# Fitting an antibody to an acidic patch on a Bacteroidales protein

A phenylalanine stands on a loop amid aspartates and glutamates, an oily ring in a highly charged neighborhood. It marks our site on the target, a Bacteroidales protein annotated as a nuclear pore complex subunit. The binder is an antibody Fv. Every structure here is a computer prediction, and every outcome is calculated from its interface rather than measured.

Target sequence: MAKLLIMATDESPQIMFDPSRGILDVFGKSLPENINDFYSPLDQAVAKYVENPQPETTISFDLVYLNSASTKRILEIIYHFEKLYKSGAKVILNWYYDQFDEDMRDEGEDFARLTDLPVKMIEKLERL

Starting design: VH: EVQLVESGGGLVQPKGSLKLSCATSGFTFSYAHMHWVRQAPGKDLEWVARIQNKNKDYATYYAASVKDRITISRDDSQSMLYLEMNSLRSEDTAMYYCVREQKGPNLIPEIFWGQGTTLTVSS VL: EIQMTQTTSSLSASLGDRVTISCRASQDIGKRLNWYQQQPDGAVKLLIYYTSYLSSGVPSRFSGSGSGTDYSLTITNLEQEDIATYFCQQHNDRIWTFGGGTKLEIK

Modelled complex:
């Protein structure tokens, strides 16, 4: 039940994945040069987690920048959780966005359209 | 200093084609979403098209009134926005504005308009 | 497509007056509404974003309010430079839709 902890940089998000609690938090900016190398550990951890999951799983994204390559990798990670959800487990995806950040709002709505996961859109009025 | 300078307007015949340009400077063009907005003489502003920035993979959106006749495009290496218009009609006669939309500091929107270029479709 | 309506196409007022310009959306737009000022020469600038926030350099005598489908722009203490056409614009659905504009004239 090892946690995955990745510290944020100016161009890559903080990742905290705790399989023992069924919690995934992703915070910051997602612009890494090597997208696949950055997200591959998370993808592998999630793929393993969904083989023996917690009864409830909560995923949260709180991003201020997201490039299209990161969006693709995030969507692939979300598909692991979608399979878990379709098997009958409780899975919730929280998508945070600043009230002025239309791009980030649109990303969350797109994920909601592309998957069967229940996506909760959470508008932040004070992000600073 | 942010500058947006439209060009390529003029007089064209119905069913003709034209390509409008917008030369930009004073900001990092690849971060901006770009728009075309038009205004027929004595009429209201009408949004025409949007092309998103590099982070959004340059996705495009069009007003229903111009769909299938108009192509928005950009060249980030030259900081240029374009609008290609085909099968022109008299109702396409308007002033065409280039508009920059970008997230500024603290996510505050920065929206700047060019001076416009006039397209006239002869009758 | 979201429709934006400014029922008043022109207003006449005196210097120093207070005026209110209305804008109505065909559906709830979640306060995602901007106001623009178009000068008589055609130059356009952003006045107000997200219903009530002043753009940089805009005098505090401009203010905006509203929610749901009903929005307004208020100008107090009118000055000569306020002769312009004012447009509302929604940005709730990835496209832009403008109101028909309200032309402000000073008596």
């Amino acid at each position: 039940m090892a946690k995955l902890l990745i510290m944020a940089t100016d161009e890559s998000p903080q990742i905290m994945f705790d399989p023992s609690r069924g919690i995934l938090d992703v915070f910051g900016k997602s612009l890494p040069e090597n997208i696949n190398d950055f997200y591959s550990p998370l993808d592998q951890a999630v793929a393993k987690y969904v083989e023996n999951p917690q009864p409830e799983t909560t995923i949260s994204f709180d991003l201020v920048y997201l490039n299209s390559a990161s969006t693709k990798r995030i969507l692939e990670i979300i598909y692991h959780f979608e399979k878990l959800y379709k098997s009958g487990a409780k899975v919730i995806l929280n998508w945070y966005y600043d009230q002025f950040d239309e791009d980030m709002r649109d990303e969350g709505e797109d994920f909601a359209r592309l998957t069967d996961l229940p996506v909760k859109m959470i508008e932040k009025l004070e992000r600073l | 200093e942010v500058q947006l300078v439209e060009s390529g307007g003029g007089l064209v015949q119905p069913k003709g084609s034209l390509k409008l340009s917008c030369a930009t400077s004073g900001f990092t063009f690849s971060y901006a979403h770009m728009h075309w907005v038009r205004q027929a003489p004595g009429k209201d502003l009408e949004w025409v098209a949007r092309i998103q920035n590099k982070n959004k993979d340059y996705a495009t959106y069009y007003a229903a009134s111009v769909k299938d006749r108009i192509t928005i495009s950009r060249d980030d290496s030259q900081s240029m926005l374009y609008l290609e218009m085909n099968s022109l009609r008299s109702e396409d006669t308007a002033m065409y504005y280039c508009v920059r939309e970008q997230k500024g500091p603290n996510l505050i929107p920065e929206i700047f308009w060019g001076q416009g270029t006039t397209l006239t479709v002869s009758s | 497509e979201i429709q934006m309506t400014q029922t008043t196409s022109s207003l006449s007022a005196s210097l120093g007056d207070r005026v209110t310009i209305s804008c109505r959306a065909s559906q709830d737009i979640g306060k995602r509404l901007n106001w623009y000022q178009q000068q008589p020469d055609g130059a356009v600038k952003l006045l107000i974003y997200y219903t009530s926030y002043l753009s940089s350099g805009v005098p505090s005598r401009f203010s905006g309010s509203g929610s749901g489908t009903d929005y307004s722009l208020t100008i107090t203490n009118l000055e000569q430079e306020d002769i312009a056409t004012y447009f509302c614009q929604q940005h709730n659905d990835r496209i832009w839709t403008f109101g028909g504009g309200t032309k402000l004239e000073i008596k």

Binder residues carry the prefix VH or VL, and unprefixed residues belong to the target. Numbering is sequential along each chain. Each variant is built on the working design, the best so far, and compared with it.

## VL Y50→S

Q: VL Y50, in CDR-L2, rests against the target's Q99 and F100. What is the predicted binding outcome of replacing it with serine?

A: A large reduction. The complex can no longer be placed reliably, perhaps because serine is too small to cover the loop as a ring does.

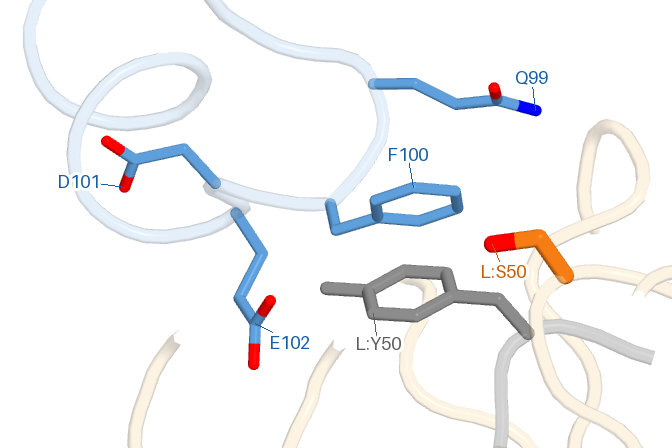
VL Y50→S near Q99 and F100, with the old side chain gray, the new one orange and target residues blue. In every panel, a dashed line is a polar contact in that particular model; the text goes by what most predictions agree on, which may be fewer bonds.

## VH N55→T + VL Y53→F

Q: VH N55, in CDR-H2, touches N67 and shares a backbone hydrogen bond with S68. VL Y53, in CDR-L2, hydrogen-bonds to Q99 and leans on F100. I need a binder at least as good as the working design. Does this variant clear that bar?

A: Yes, it is predicted to match it, but is not adopted. Threonine keeps the same contacts, while phenylalanine holds F100 and loses the apparently dispensable Q99 bond.

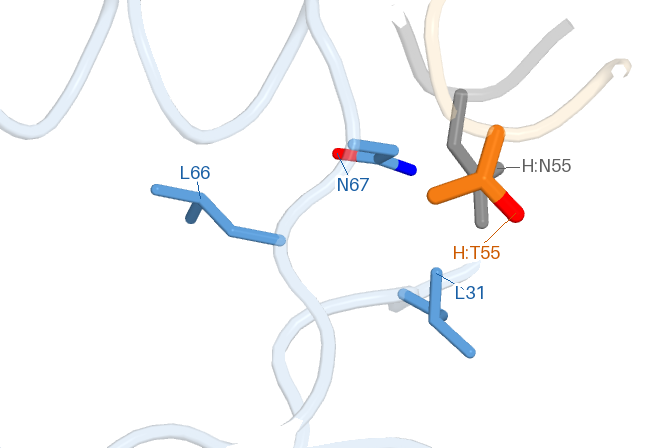
VH N55→T beside L31, L66 and N67.

## VH L107→P + VL Y53→M

Q: VH L107, in CDR-H3, lies against D98, and VL Y53 meets Q99 and F100. With proline and methionine there, is the modelled binder stronger or weaker?

A: Neither; predicted binding is equivalent, so the working design stays. Proline reaches D98, F100 and D101, and methionine retains F100. New CDR-H2 contacts with Y65 and S68 may offset the bonds VH K103 loses to V64 and D101.

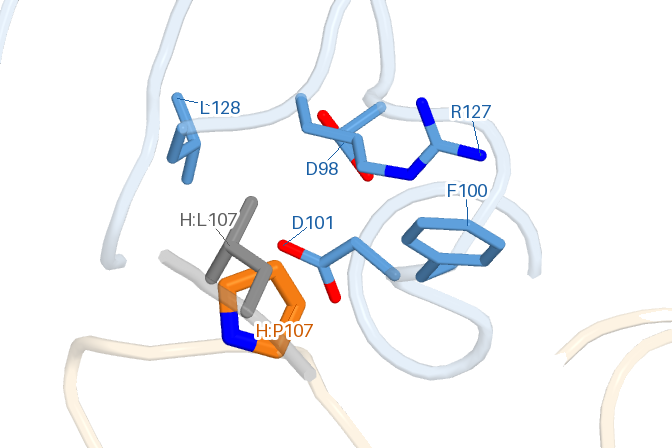
VH L107→P beside D98, F100 and D101.

## VH E101→R

Q: VH E101, in CDR-H3, sits close to another negative charge, the target's E102. What does arginine do to predicted binding?

A: It improves it, and the replacement joins the working design. Arginine forms salt bridges with E102 and D103, although VH R50 loses its own to D103. Turning repulsion into attraction is the likely benefit.

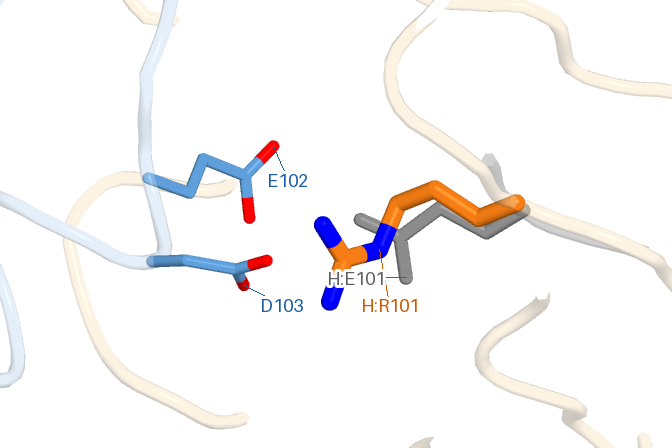
VH E101→R beside E102 and D103.

## VL H91→S

Q: VL H91, in CDR-L3, presses against E102 and hydrogen-bonds to it. Does a serine variant at least equal the working design?

A: Yes, it draws level in the prediction, and the working design is unchanged. Serine preserves the hydrogen bond, suggesting the ring is unnecessary. The D103 salt bridge passes from VH R101 back to VH R50.

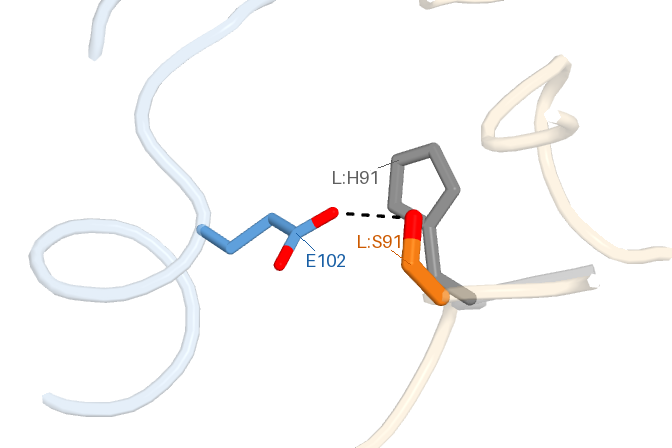
VL H91→S beside E102.

## VL N92→Q

Q: VL N92, in CDR-L3, hydrogen-bonds to R105 through both backbone and side chain. Which better describes the glutamine variant, stronger or weaker?

A: Neither; it is expected to bind equivalently and is set aside. Only the backbone bond survives, so the side-chain bond probably adds little.

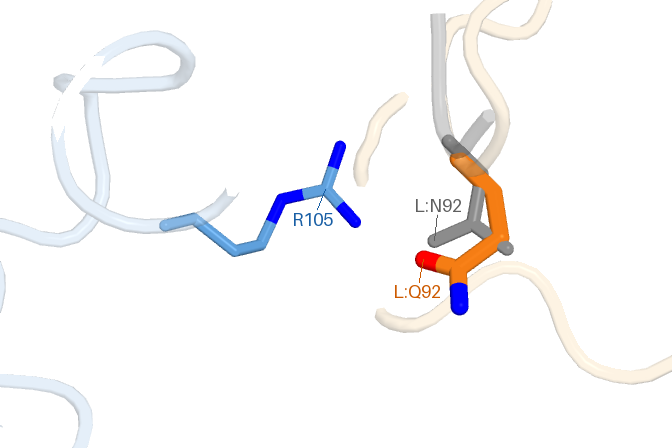
VL N92→Q beside R105.

## VH R101→V + VL R94→D

Q: VH R101 pairs with E102 and D103. VL R94, in CDR-L3, pairs with D106 and D110, close to R113. What is the outcome of substituting valine and aspartate?

A: A large reduction in predicted binding. The pose shifts, and neither new residue keeps a steady contact. Stripping positive charges and adding a negative one probably suits this acidic surface poorly, though the replacements' effects cannot be separated.

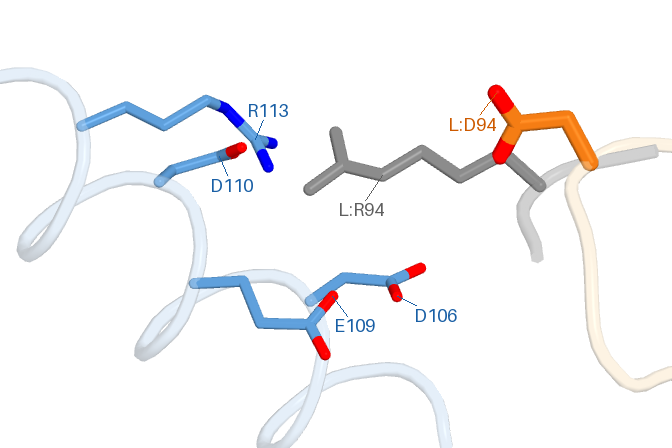
VL R94→D near D106, D110 and R113.

## VL R32→H + VL H91→S

Q: VL R32, in CDR-L1, forms a salt bridge with E123 but lies against the positive R105. VL H91 bonds to E102. Does a variant with histidine and serine meet the working design's standard?

A: Yes, it is predicted to surpass it, and both replacements carry forward. Histidine and the serine backbone hydrogen-bond to R105, and serine keeps the E102 bond, although VH R101 and VL R94 lose their bridges to D103 and D106, respectively. Since serine alone is neutral, the gain plausibly reflects relieved repulsion at R105, perhaps with serine's help.

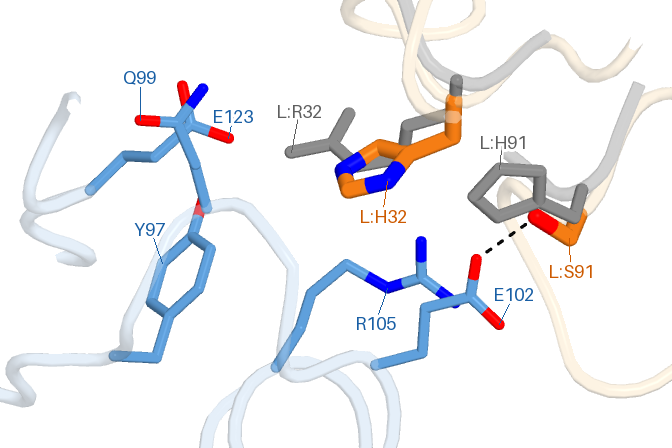
VL R32→H + VL H91→S near E102, R105 and E123.

## VH K103→W

Q: VH K103, in CDR-H3, bonds to the V64 backbone, lies along Y65 and forms a salt bridge with D101. Does tryptophan make a stronger binder or a weaker one?

A: A weaker one, by prediction. Tryptophan instead touches and hydrogen-bonds to D103, and neighboring binder residues lose contact with V64 and F100. A slender, positive side chain seems to fit here better than a bulky, neutral one.

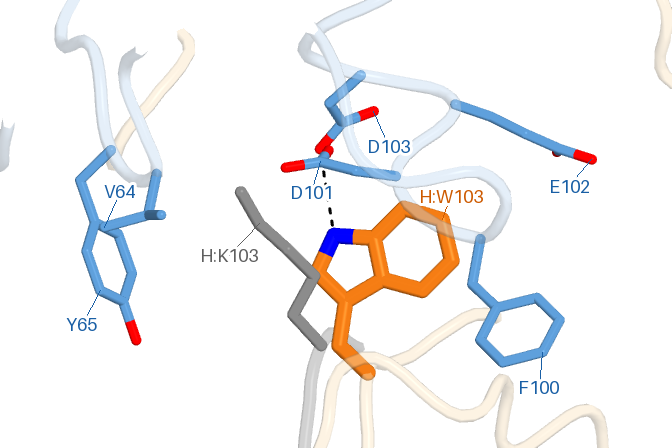
VH K103→W near V64, Y65, D101 and D103.

## VL H32→A

Q: VL H32 rests on R105 and hydrogen-bonds to it. What is the computed effect of trimming it to alanine?

A: No meaningful shift, so histidine stays. Alanine only grazes E102 and R105, suggesting that removing arginine from this position matters more than histidine's own contacts.

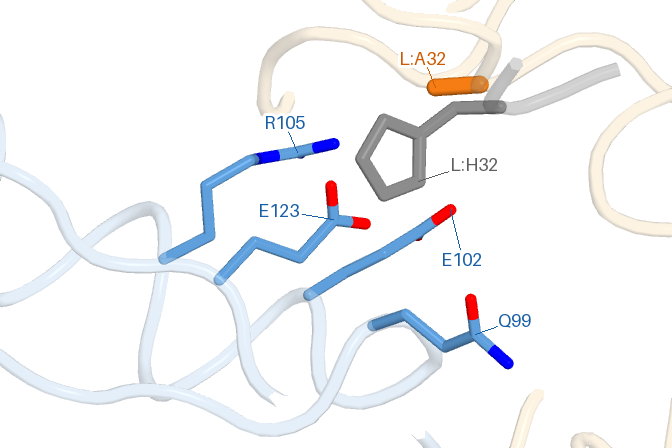
VL H32→A near E102, R105 and E123.

## VH N55→V + VH P109→G

Q: VH N55 touches N67 and bonds to S68, while VH P109, in CDR-H3, sits against F100. Do valine and glycine keep up with the working design?

A: No, predicted binding falls far short. Valine meets T71 and K72 instead, glycine has no lasting contact, and VL H32 lets go of R105. Lost S68 bonds or a floppier CDR-H3 could each be responsible.

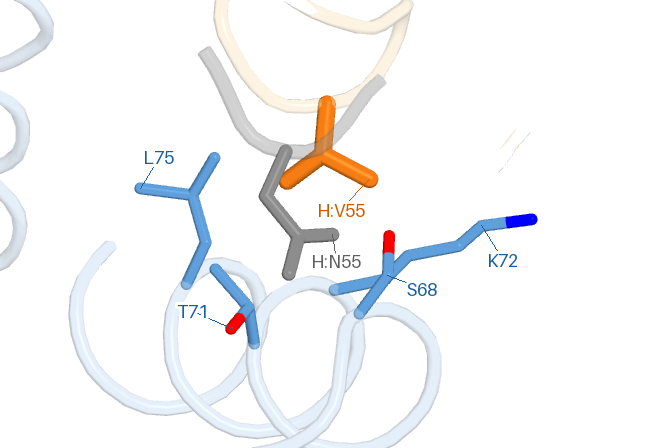
VH N55→V near S68, T71 and K72, with the old binder laid onto the new pose.

## VH L107→H + VL Y50→H

Q: VH L107 now touches V64 and D98. VL Y50 covers Q99 and F100 and bonds to E123. Is a binder with histidine at both positions stronger or weaker?

A: Neither; modelled binding is equivalent, and the variant is not kept. VH H107 adds contact with D101. VL H50 loses the E123 bond but still covers Q99 and F100, suggesting that a ring supplies what serine cannot.

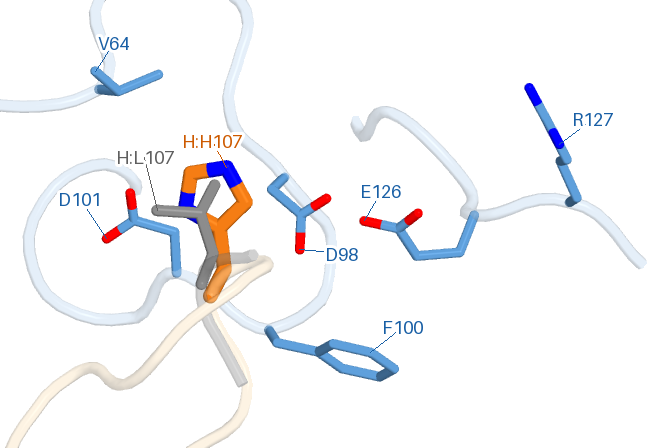
VH L107→H near V64, D98 and D101.

## VH I108→R + VL D93→R

Q: VH I108, in CDR-H3, leans on F100, and VL D93, in CDR-L3, only brushes R105 and D106. What is the outcome of placing arginine at both?

A: An improvement in predicted binding, making this the working design. VH R108 retains F100 and adds a salt bridge to E126. VL R93 bonds to D106 through its backbone and lies against R113 despite their like charges. Added positive charge probably suits the acidic site, but neither replacement can be credited alone.

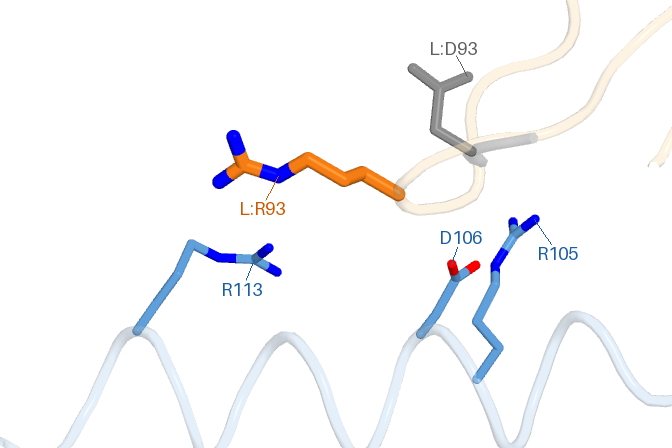
VL D93→R near R105, D106 and R113.

## VL Y50→K + VL S91→D

Q: VL Y50 contacts Q99, F100 and E123, and the VL S91 backbone bonds to R105. Is a variant with lysine and aspartate at least as good as the working design?

A: No, it falls far short in the prediction, which settles on no trustworthy arrangement. Losing the ring or putting an acid near E102 might be the cause, but there are no dependable contacts to tell us.

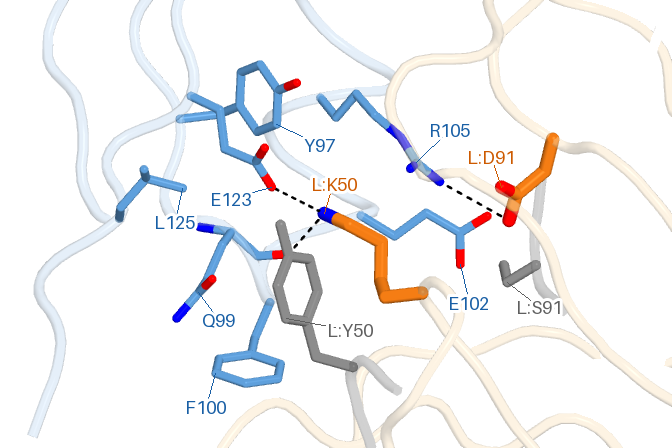
VL Y50→K + VL S91→D near F100, E102, R105 and E123.

## VH R108→H + VL R94→D

Q: VH R108 touches F100 and pairs with E126. VL R94 now contacts D106 and pairs with E107 and D110. Do histidine and aspartate give a stronger binder or a weaker one?

A: A far weaker one, as modelled. Histidine keeps F100 but loses E126, and aspartate finds no stable partner. Both variants containing VL R94→D fare badly, which suggests repulsion from the acidic helix, although that replacement is never tested alone.

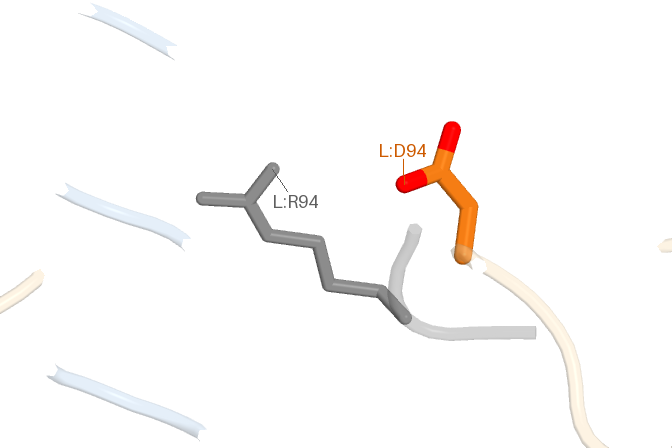
VL R94→D, with the old binder laid onto the new pose and no target residue near enough to draw.

## VH E101→R + VH I108→R + VL R32→H + VL H91→S + VL D93→R

These replacements together give the best design. Its interface is confidently modelled, and its predicted binding is far better than the starting design's.

Final design: VH: EVQLVESGGGLVQPKGSLKLSCATSGFTFSYAHMHWVRQAPGKDLEWVARIQNKNKDYATYYAASVKDRITISRDDSQSMLYLEMNSLRSEDTAMYYCVRRQKGPNLRPEIFWGQGTTLTVSS VL: EIQMTQTTSSLSASLGDRVTISCRASQDIGKHLNWYQQQPDGAVKLLIYYTSYLSSGVPSRFSGSGSGTDYSLTITNLEQEDIATYFCQQSNRRIWTFGGGTKLEIK

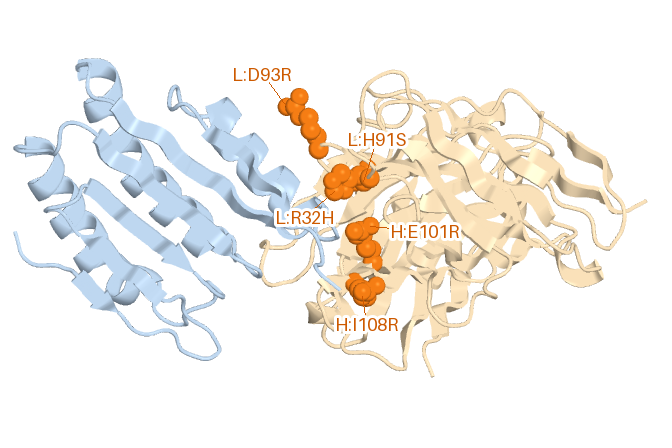
The whole final complex, with the target pale blue, the binder pale orange and side chains that differ from the start as orange spheres.

The predictions favor positive side chains facing the target's acids: VH R101 at E102, VH K103 at D101, VH R108 at E126, VH R50 at D103, VH K56 at E107, and VL R94 at E107 and D110. Local charge still matters, since histidine or alanine appears preferable to arginine at VL 32, beside R105.

They also favor enclosing F100, with a ring at VL 50 supported by VL Y49, VL Y53 and CDR-H3, and keeping the backbone bond between VH 55 and S68. VL 53, VL 92 and VH 107 tolerate the replacements tried, and VL 91 accepts histidine or serine.

The predictions argue against removing the VL 50 ring or placing tryptophan at VH 103. Less certainly, because the evidence comes from paired replacements, they disfavor acids at VL 91 and VL 94, and valine at VH 55 together with glycine at VH 109.